# Design review: a minibinder against a bacterial translational inhibitor protein

The binder covers a mostly helical surface of a bacterial translational inhibitor protein. Valine, proline, alanine and isoleucine side chains form a nonpolar patch there, with acidic residues and arginines nearby.

Target sequence: MTKKLFRRFPAALFFLATLAVAAPDDGMASSTAKRAPVFTPSVLPYPFSSAVQVGDILYLSGDIGVDASGRALVPGGIVAETRTMFDRIGATLQRHGLDFDDLFKCTVMLADMSEWPAFNAIYAEYFEAGSYPTRSAMGVAGLALGARVEMECVAWNPQ

Starting binder, 63 residues: MAPPDVSTARLLDMQVYFDSDGNDNVVVILKIKDEDGERYRGTVFFRLIDGEWKIIFDSYREI

A model of the two together, with the target as the first chain:
């Protein structure tokens, strides 16, 4: 990026170290230059990121209703798994300085579509009317760990 | 939230569903006051257990 090159060149060319040492970090200067994706690692040793920032968009991995270990589903089926999944998504958002109002797209996967009323009743509690994300919802043959629900969302996160 | 005052409950919506374990369930959306008079929207999950409808989860949001 030209700003990184400019910062290095002026300091190196003139050797005015006392003046050049105070040069600001170009990455902090509200640069609108093309940015590489920023990967936030999963808390777990799994081969995916918890989130990836691309431009002004934060892409979250799909989440499921696992306990604090991240290795087992919470007991209680669709109701407990949905609430835990939302709490986990909320925690990821908070780590990025966001909340549910920043979500604009979610994709919902259910292992059994007969459980839709339970899922949807809980879903509606996490959003305000007038700012519901766009949504796709579908039945799937199965989910990791035998989960009843998985949800993947996309957030507005202007840099 | 203070304990809910069940006598103030007003039904907003009710849906029946069957879960993957074969249970009969009902989810209810209601308005209710707590014992201090604060108003809430409630989401209440009932399950049929041994011939009786029992609350398995509830959640309340102040309105």
């Amino acid at each position: 990026m030209t700003k990184k090159l400019f910062r290095r060149f002026p300091a190196a060319l003139f050797f005015l170290a006392t003046l050049a040492v105070a040069a600001p970090d170009d990455g902090m200067a509200s640069s609108t230059a093309k940015r590489a994706p920023v990967f936030t690692p999963s808390v777990l040793p799994y081969p995916f990121s918890s989130a990836v920032q691309v431009g002004d968009i934060l892409y979250l991995s799909g989440d499921i209703g696992v306990d604090a270990s991240g290795r087992a589903l919470v007991p209680g089926g669709i109701v407990a798994e949905t609430r835990t999944m939302f709490d986990r998504i909320g925690a990821t958002l908070q780590r990025h300085g966001l909340d549910f109002d920043d979500l604009f797209k979610c994709t919902v996967m259910l292992a059994d579509m007969s459980e839709w009323p339970a899922f949807n009743a809980i879903y509606a509690e996490y959003f305000e009317a007038g700012s519901y994300p766009t949504r796709s919802a579908m039945g799937v043959a199965g989910l990791a760990l035998g989960a009843r629900v998985e949800m993947e969302c996309v957030a507005w996160n202007p840099q | 939230m203070a304990p809910p005052d069940v006598s103030t409950a007003r039904l907003l919506d009710m849906q029946v569903y069957f879960d993957s374990d074969g249970n009969d369930n009902v989810v209810v959306i209601l308005k209710i006051k707590d014992e201090d008079g604060e108003r809430y929207r409630g989401t209440v999950f009932f399950r049929l257990i041994d011939g009786e409808w029992k609350i398995i989860f509830d959640s309340y949001r102040e309105i």

The binder meets this surface with four strands and a loop, covering target Val79 and much of the stretch from Ser114 to Glu125, and reaching target Arg148. All structures and binding outcomes here are computed, and only experiments could confirm them.

## R61K

Binder Arg61, on the fourth strand, only grazes target Ala124, Glu125, Phe127 and Glu128. The bottom line on R61K is poorer predicted binding than the starting design. The candidate has no reliable modelled placement, so contacts cannot explain the loss. Arg61 stays.

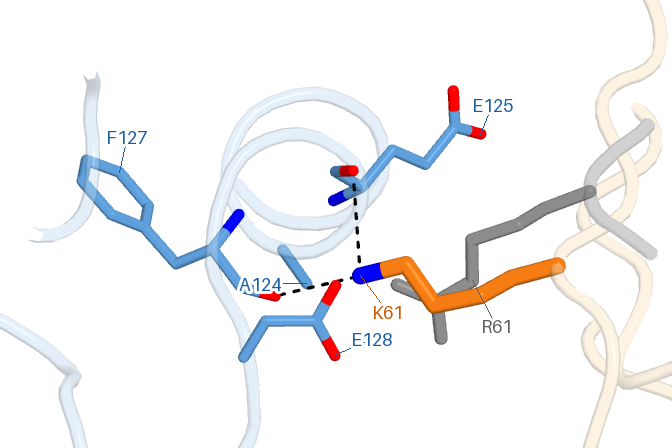
R61K is shown near target Ala124, Glu125, Phe127 and Glu128, with the old side chain gray, the new one orange and target residues blue. Dashes in these pictures mark polar contacts in a single prediction; the discussion ignores those that don't recur across predictions.

## F18K

Binder Phe18, on the first strand, hydrogen-bonds to target Ser114 through its backbone. The predicted outcome for F18K, against the starting design, is a gain. Lys18 keeps that bond, while binder Ser20 adds a hydrogen bond to target Glu115 and binder Asp21 forms a salt bridge with target Arg148. Binder Asp19 also comes close to the like-charged Glu115. Lysine may suit an exposed position better and help the adjoining loop settle. F18K is carried forward.

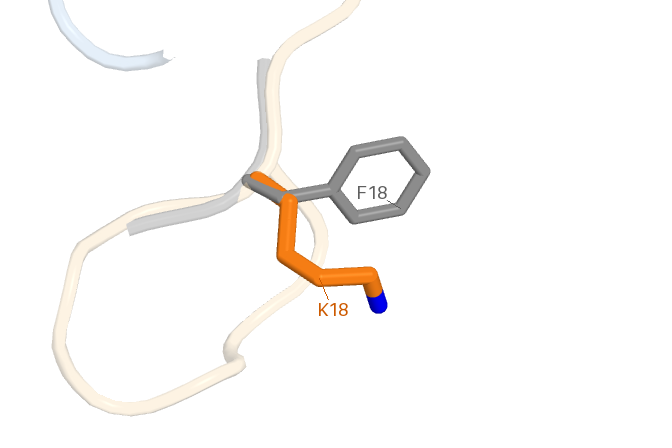
F18K is shown with no target residue close enough to draw.

## K18T

Binder Lys18 touches the target only through its backbone bond to Ser114. K18T yields a binder expected to grip far less firmly than the best design so far. No dependable complex emerges. Threonine usually suits strands, so the loss may reflect the missing length or charge of lysine, which is retained.

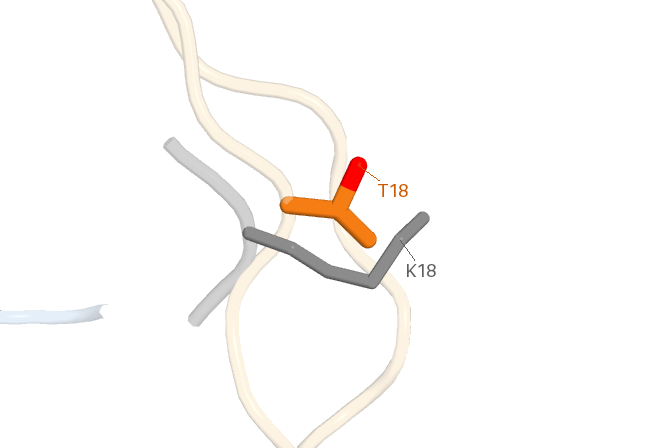
K18T is laid onto the earlier design's pose, with no target residue close enough to draw.

## Q15D + T43F

Binder Gln15, on the first strand, rests against target Pro117, and binder Thr43, on the third, hydrogen-bonds to target Glu125. In the Q15D + T43F candidate, modelled binding is far weaker than in the best design so far. Its placement is uncertain. Aspartate puts charge beside a nonpolar ring, and phenylalanine trades a hydrogen bond for bulk. Either could be responsible, and neither is kept.

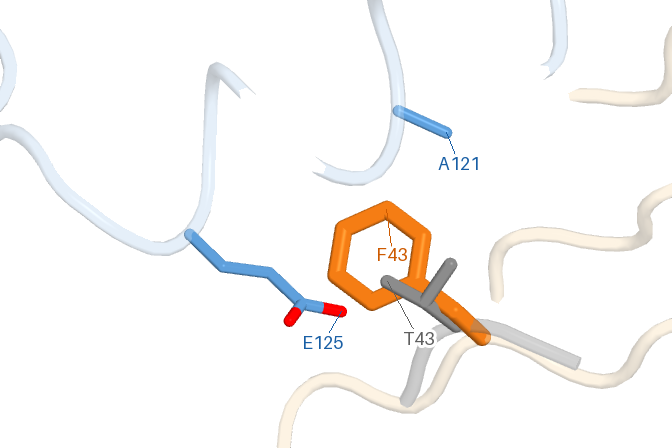
T43F is laid onto the earlier design's pose beside target Ala121 and Glu125.

## D21E

Binder Asp21 makes the loop's salt bridge to target Arg148. With D21E, predicted binding holds at about the level of the best design so far. Glu21 finds no steady partner, binder Asp19 leaves target Glu115, and binder Ser20 loses a hydrogen bond to that glutamate. Relief of acid-to-acid repulsion may offset the lost contacts, or they may matter little. Asp21 stays.

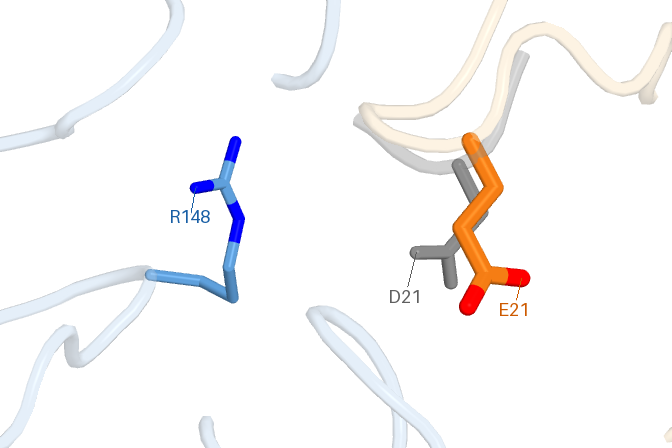
D21E is shown with target Arg148.

## F57Y

Binder Phe57, on the fourth strand, lies against target Val79 and Arg83. Relative to the best design so far, F57Y is predicted to bind better. Tyr57 preserves both contacts and adds a hydrogen bond to Arg83. Its hydroxyl probably suits this boundary between nonpolar and charged surface. F57Y joins F18K.

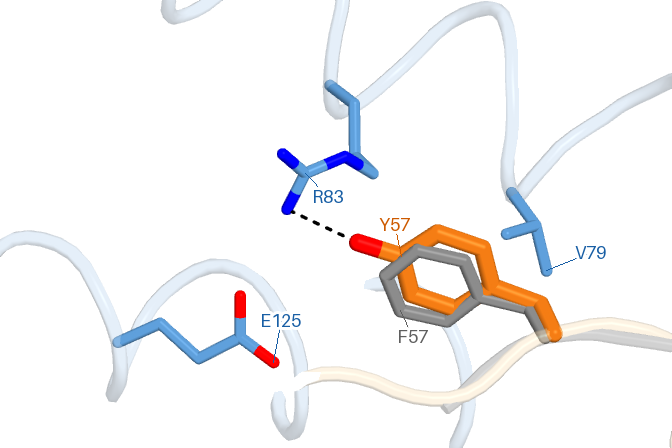
F57Y is shown with target Val79, Arg83 and Glu125.

## Y17I

Binder Tyr17, on the first strand, covers target Pro117 and Ala118. The verdict on Y17I is much poorer predicted binding than the best design so far. The candidate settles into no convincing position. A short, branched side chain probably cannot replace the broad face that an aromatic ring offers proline. Tyr17 stays.

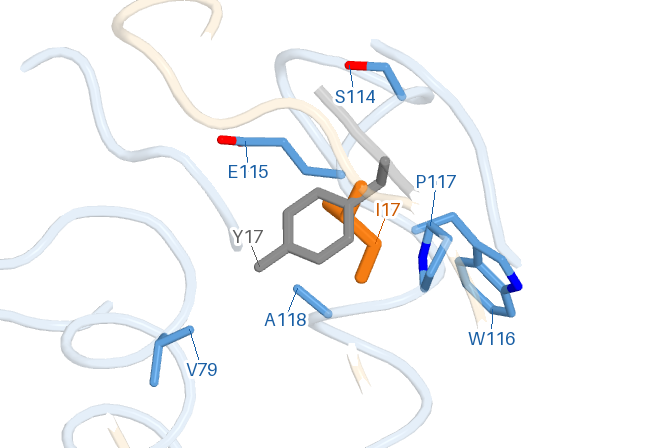
Y17I is laid onto the earlier design's pose near target Val79 and Ser114 through Ala118.

## K18R

Binder Lys18 supplies the backbone bond to target Ser114. The computed outcome for K18R, against the best design so far, is a wash. Arg18 makes the same bond. Long, flexible, positive side chains seem to suit this position better than phenylalanine or threonine, though no direct side-chain contact explains why. Lys18 is retained.

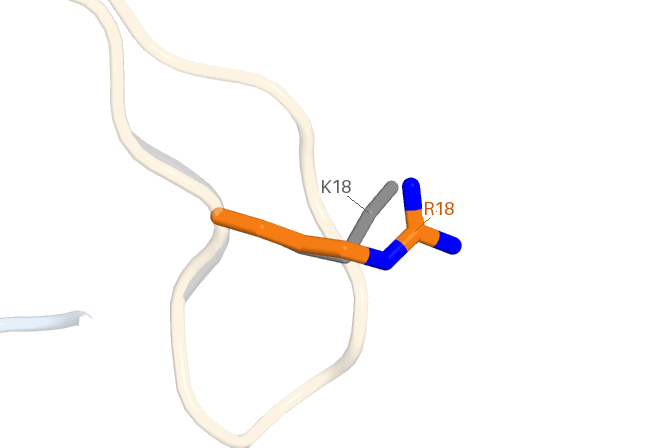
K18R is shown with no target residue near enough to appear.

## Y57D + R61K

Binder Tyr57 touches target Val79 and hydrogen-bonds to target Arg83. Binder Arg61 by now bonds to the backbone of target Glu125 and Phe127 and forms a salt bridge with Glu128. Y57D + R61K yields a binder predicted to grip far more firmly than the best design so far.

Asp57 still contacts target Val79 and Arg83 and makes a salt bridge with the arginine, which also gains a hydrogen bond from binder Ser59. Lys61 keeps its predecessor's bonds and leans on target Glu125. Elsewhere, binder Asp21 loses its salt bridge, and the charge of binder Asp19 no longer crowds target Glu115.

Charge pairing with Arg83 is a plausible cause, but neither substitution is isolated in this background. R61K alone fares worse in the starting design, so its effect may depend on context. Both substitutions are carried forward.

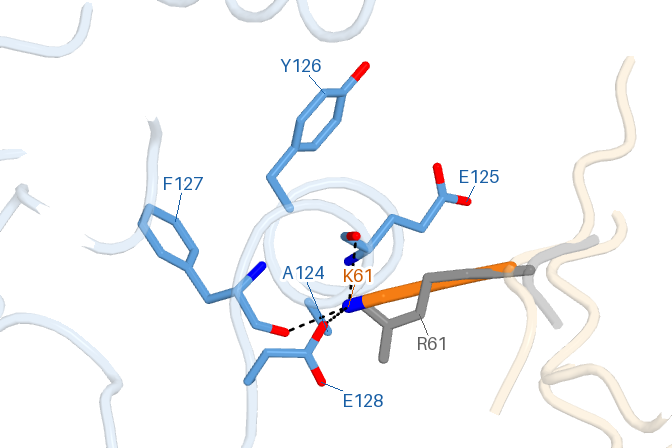
R61K is shown with target Ala124 through Glu128.

## Y17Q + R41E

Binder Tyr17 sits on target Pro117 and Ala118, while binder Arg41, on the third strand, skims target Ala121, Ala124 and Glu125. In the Y17Q + R41E candidate, computed binding is far weaker than in the best design so far. No trustworthy arrangement results. Losing the ring could be to blame, as could placing an acid near Glu125. Both substitutions are dropped.

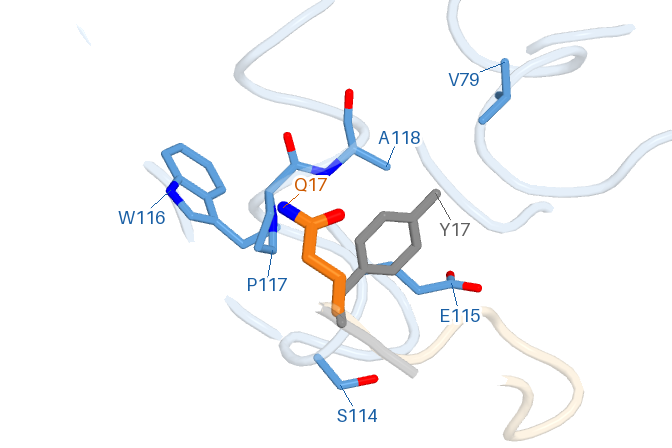
Y17Q is laid onto the earlier design's pose near target Val79 and Ser114 through Ala118.

## Y17L

This substitution changes only binder Tyr17, the ring over target Pro117 and Ala118. With Y17L, predicted binding worsens sharply from the best design so far. The binder again lacks a reliable placement. Since leucine and isoleucine both fall short, nonpolar character alone seems insufficient, and tyrosine's shape or hydroxyl probably matters. Tyr17 stays.

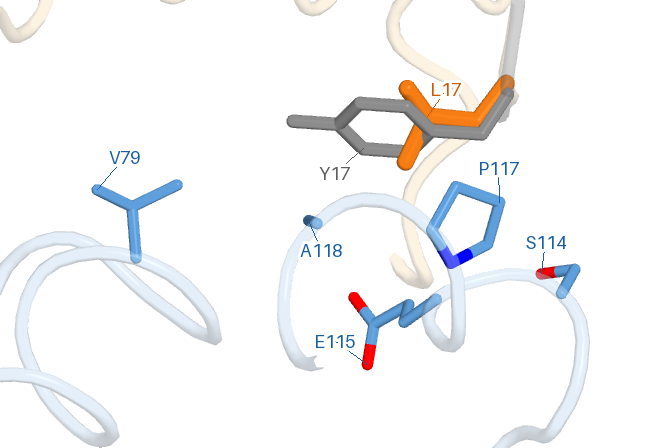
Y17L is shown with target Val79, Ser114, Glu115, Pro117 and Ala118.

## D19K

Binder Asp19, on the first strand, rests against target Glu115. Relative to the best design so far, D19K is expected to bind far worse. Lys19 merely brushes target Gly76, Gly77 and Glu115, and binder Ser20 loses its hydrogen bonds to target Glu115 and Arg148. Although lysine complements glutamate in charge, it appears to dislodge the neighbouring loop. Asp19 is retained.

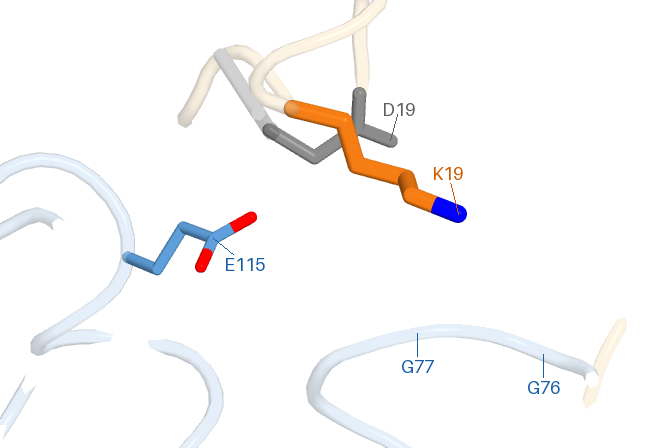
D19K is shown with target Gly76, Gly77 and Glu115.

## F45R

Binder Phe45, on the third strand, nestles among target Val79, Ala118 and Ile122. The bottom line on F45R is much poorer modelled binding than the best design so far. No credible complex is found, probably because arginine removes hydrophobic packing and brings a charge into a nonpolar patch. Phe45 stays.

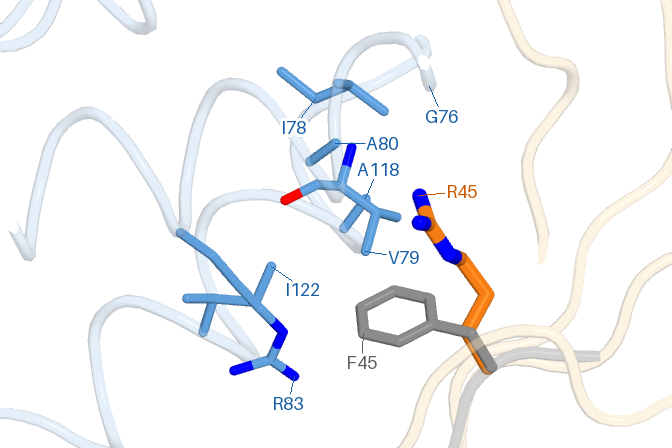
F45R is laid onto the earlier design's pose among target residues including Val79, Arg83, Ala118 and Ile122.

## V27F

Binder Val27, on the second strand, touches target Pro117. The predicted outcome for V27F, against the best design so far, is a loss. Phe27 reaches target Pro117, Ala118 and Ala121, but the binder shifts, bringing its Tyr60 against target Arg8. Binder Gln15 and Tyr17 leave Pro117, and binder Asp19 leaves target Glu115. The larger ring seems to gain contacts at its neighbours' expense. Val27 stays.

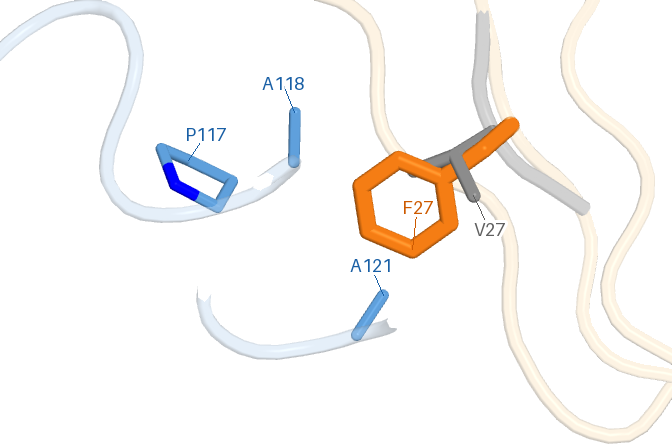
V27F is shown with target Pro117, Ala118 and Ala121, with the old binder laid onto the new pose.

## S59K

Binder Ser59, on the fourth strand, hydrogen-bonds to both target Arg83 and Glu125. S59K yields a binder expected to grip less firmly than the best design so far. Lys59 touches both residues without those bonds and puts its positive charge near Arg83. A small, neutral hydroxyl probably fits better between opposite charges. Ser59 is retained.

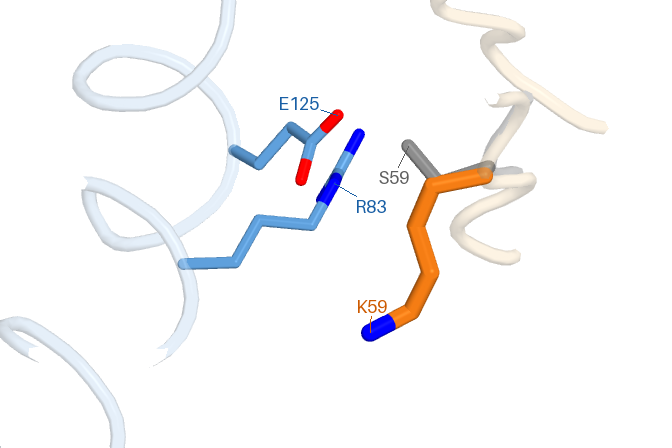
S59K is shown with target Arg83 and Glu125.

## S59P

Here proline replaces binder Ser59, the link between target Arg83 and Glu125. In the S59P candidate, predicted binding is far weaker than in the best design so far. Pro59 makes no lasting target contact. Binder Ile29 now touches target Ala121, but binder Lys61 loses its bond to the backbone of target Phe127 and its salt bridge with Glu128. Proline lacks both a hydroxyl and a backbone NH, and it likely distorts the strand. Ser59 stays.

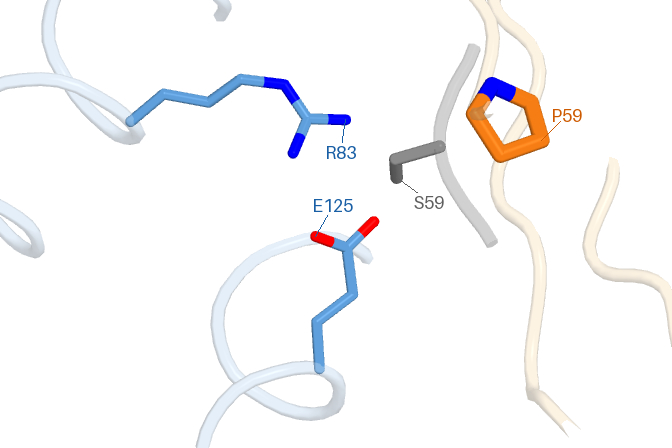
S59P is shown with target Arg83 and Glu125.

## The resulting design and the target's preferences

The best design overall is the Y57D + R61K candidate. It differs from the start by F18K + F57D + R61K and is predicted to bind far better, with a confidently modelled interface.

Final sequence: MAPPDVSTARLLDMQVYKDSDGNDNVVVILKIKDEDGERYRGTVFFRLIDGEWKIIDDSYKEI

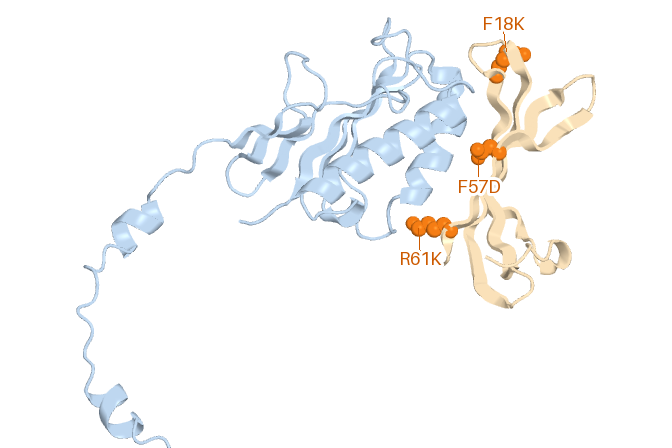
The whole final complex shows the target in pale blue and the binder in pale orange, with side chains that differ from the start as orange spheres.

The predictions favor a closely fitted nonpolar centre, with binder Tyr17 over target Pro117 and Ala118, binder Phe45 against target Val79, Ala118 and Ile122, and a compact valine at binder position 27. Binder Gln15 and Thr43 are worth preserving, though they are tested only together.

Around that centre, they favor polar groups matched to their surroundings. On the fourth strand, the best combination is Asp57 facing target Arg83, Ser59 bridging target Arg83 and Glu125, and Lys61 reaching target Glu128, although that lysine shows no benefit alone. On the first strand and its loop, they favor lysine or arginine at position 18, with Asp19 kept so that Ser20 can bond to target Glu115 and Arg148.

The binder changes to avoid are aliphatic replacements for Tyr17, threonine at 18, lysine at 19, a bulky ring at 27, arginine at 45, and lysine or proline at 59.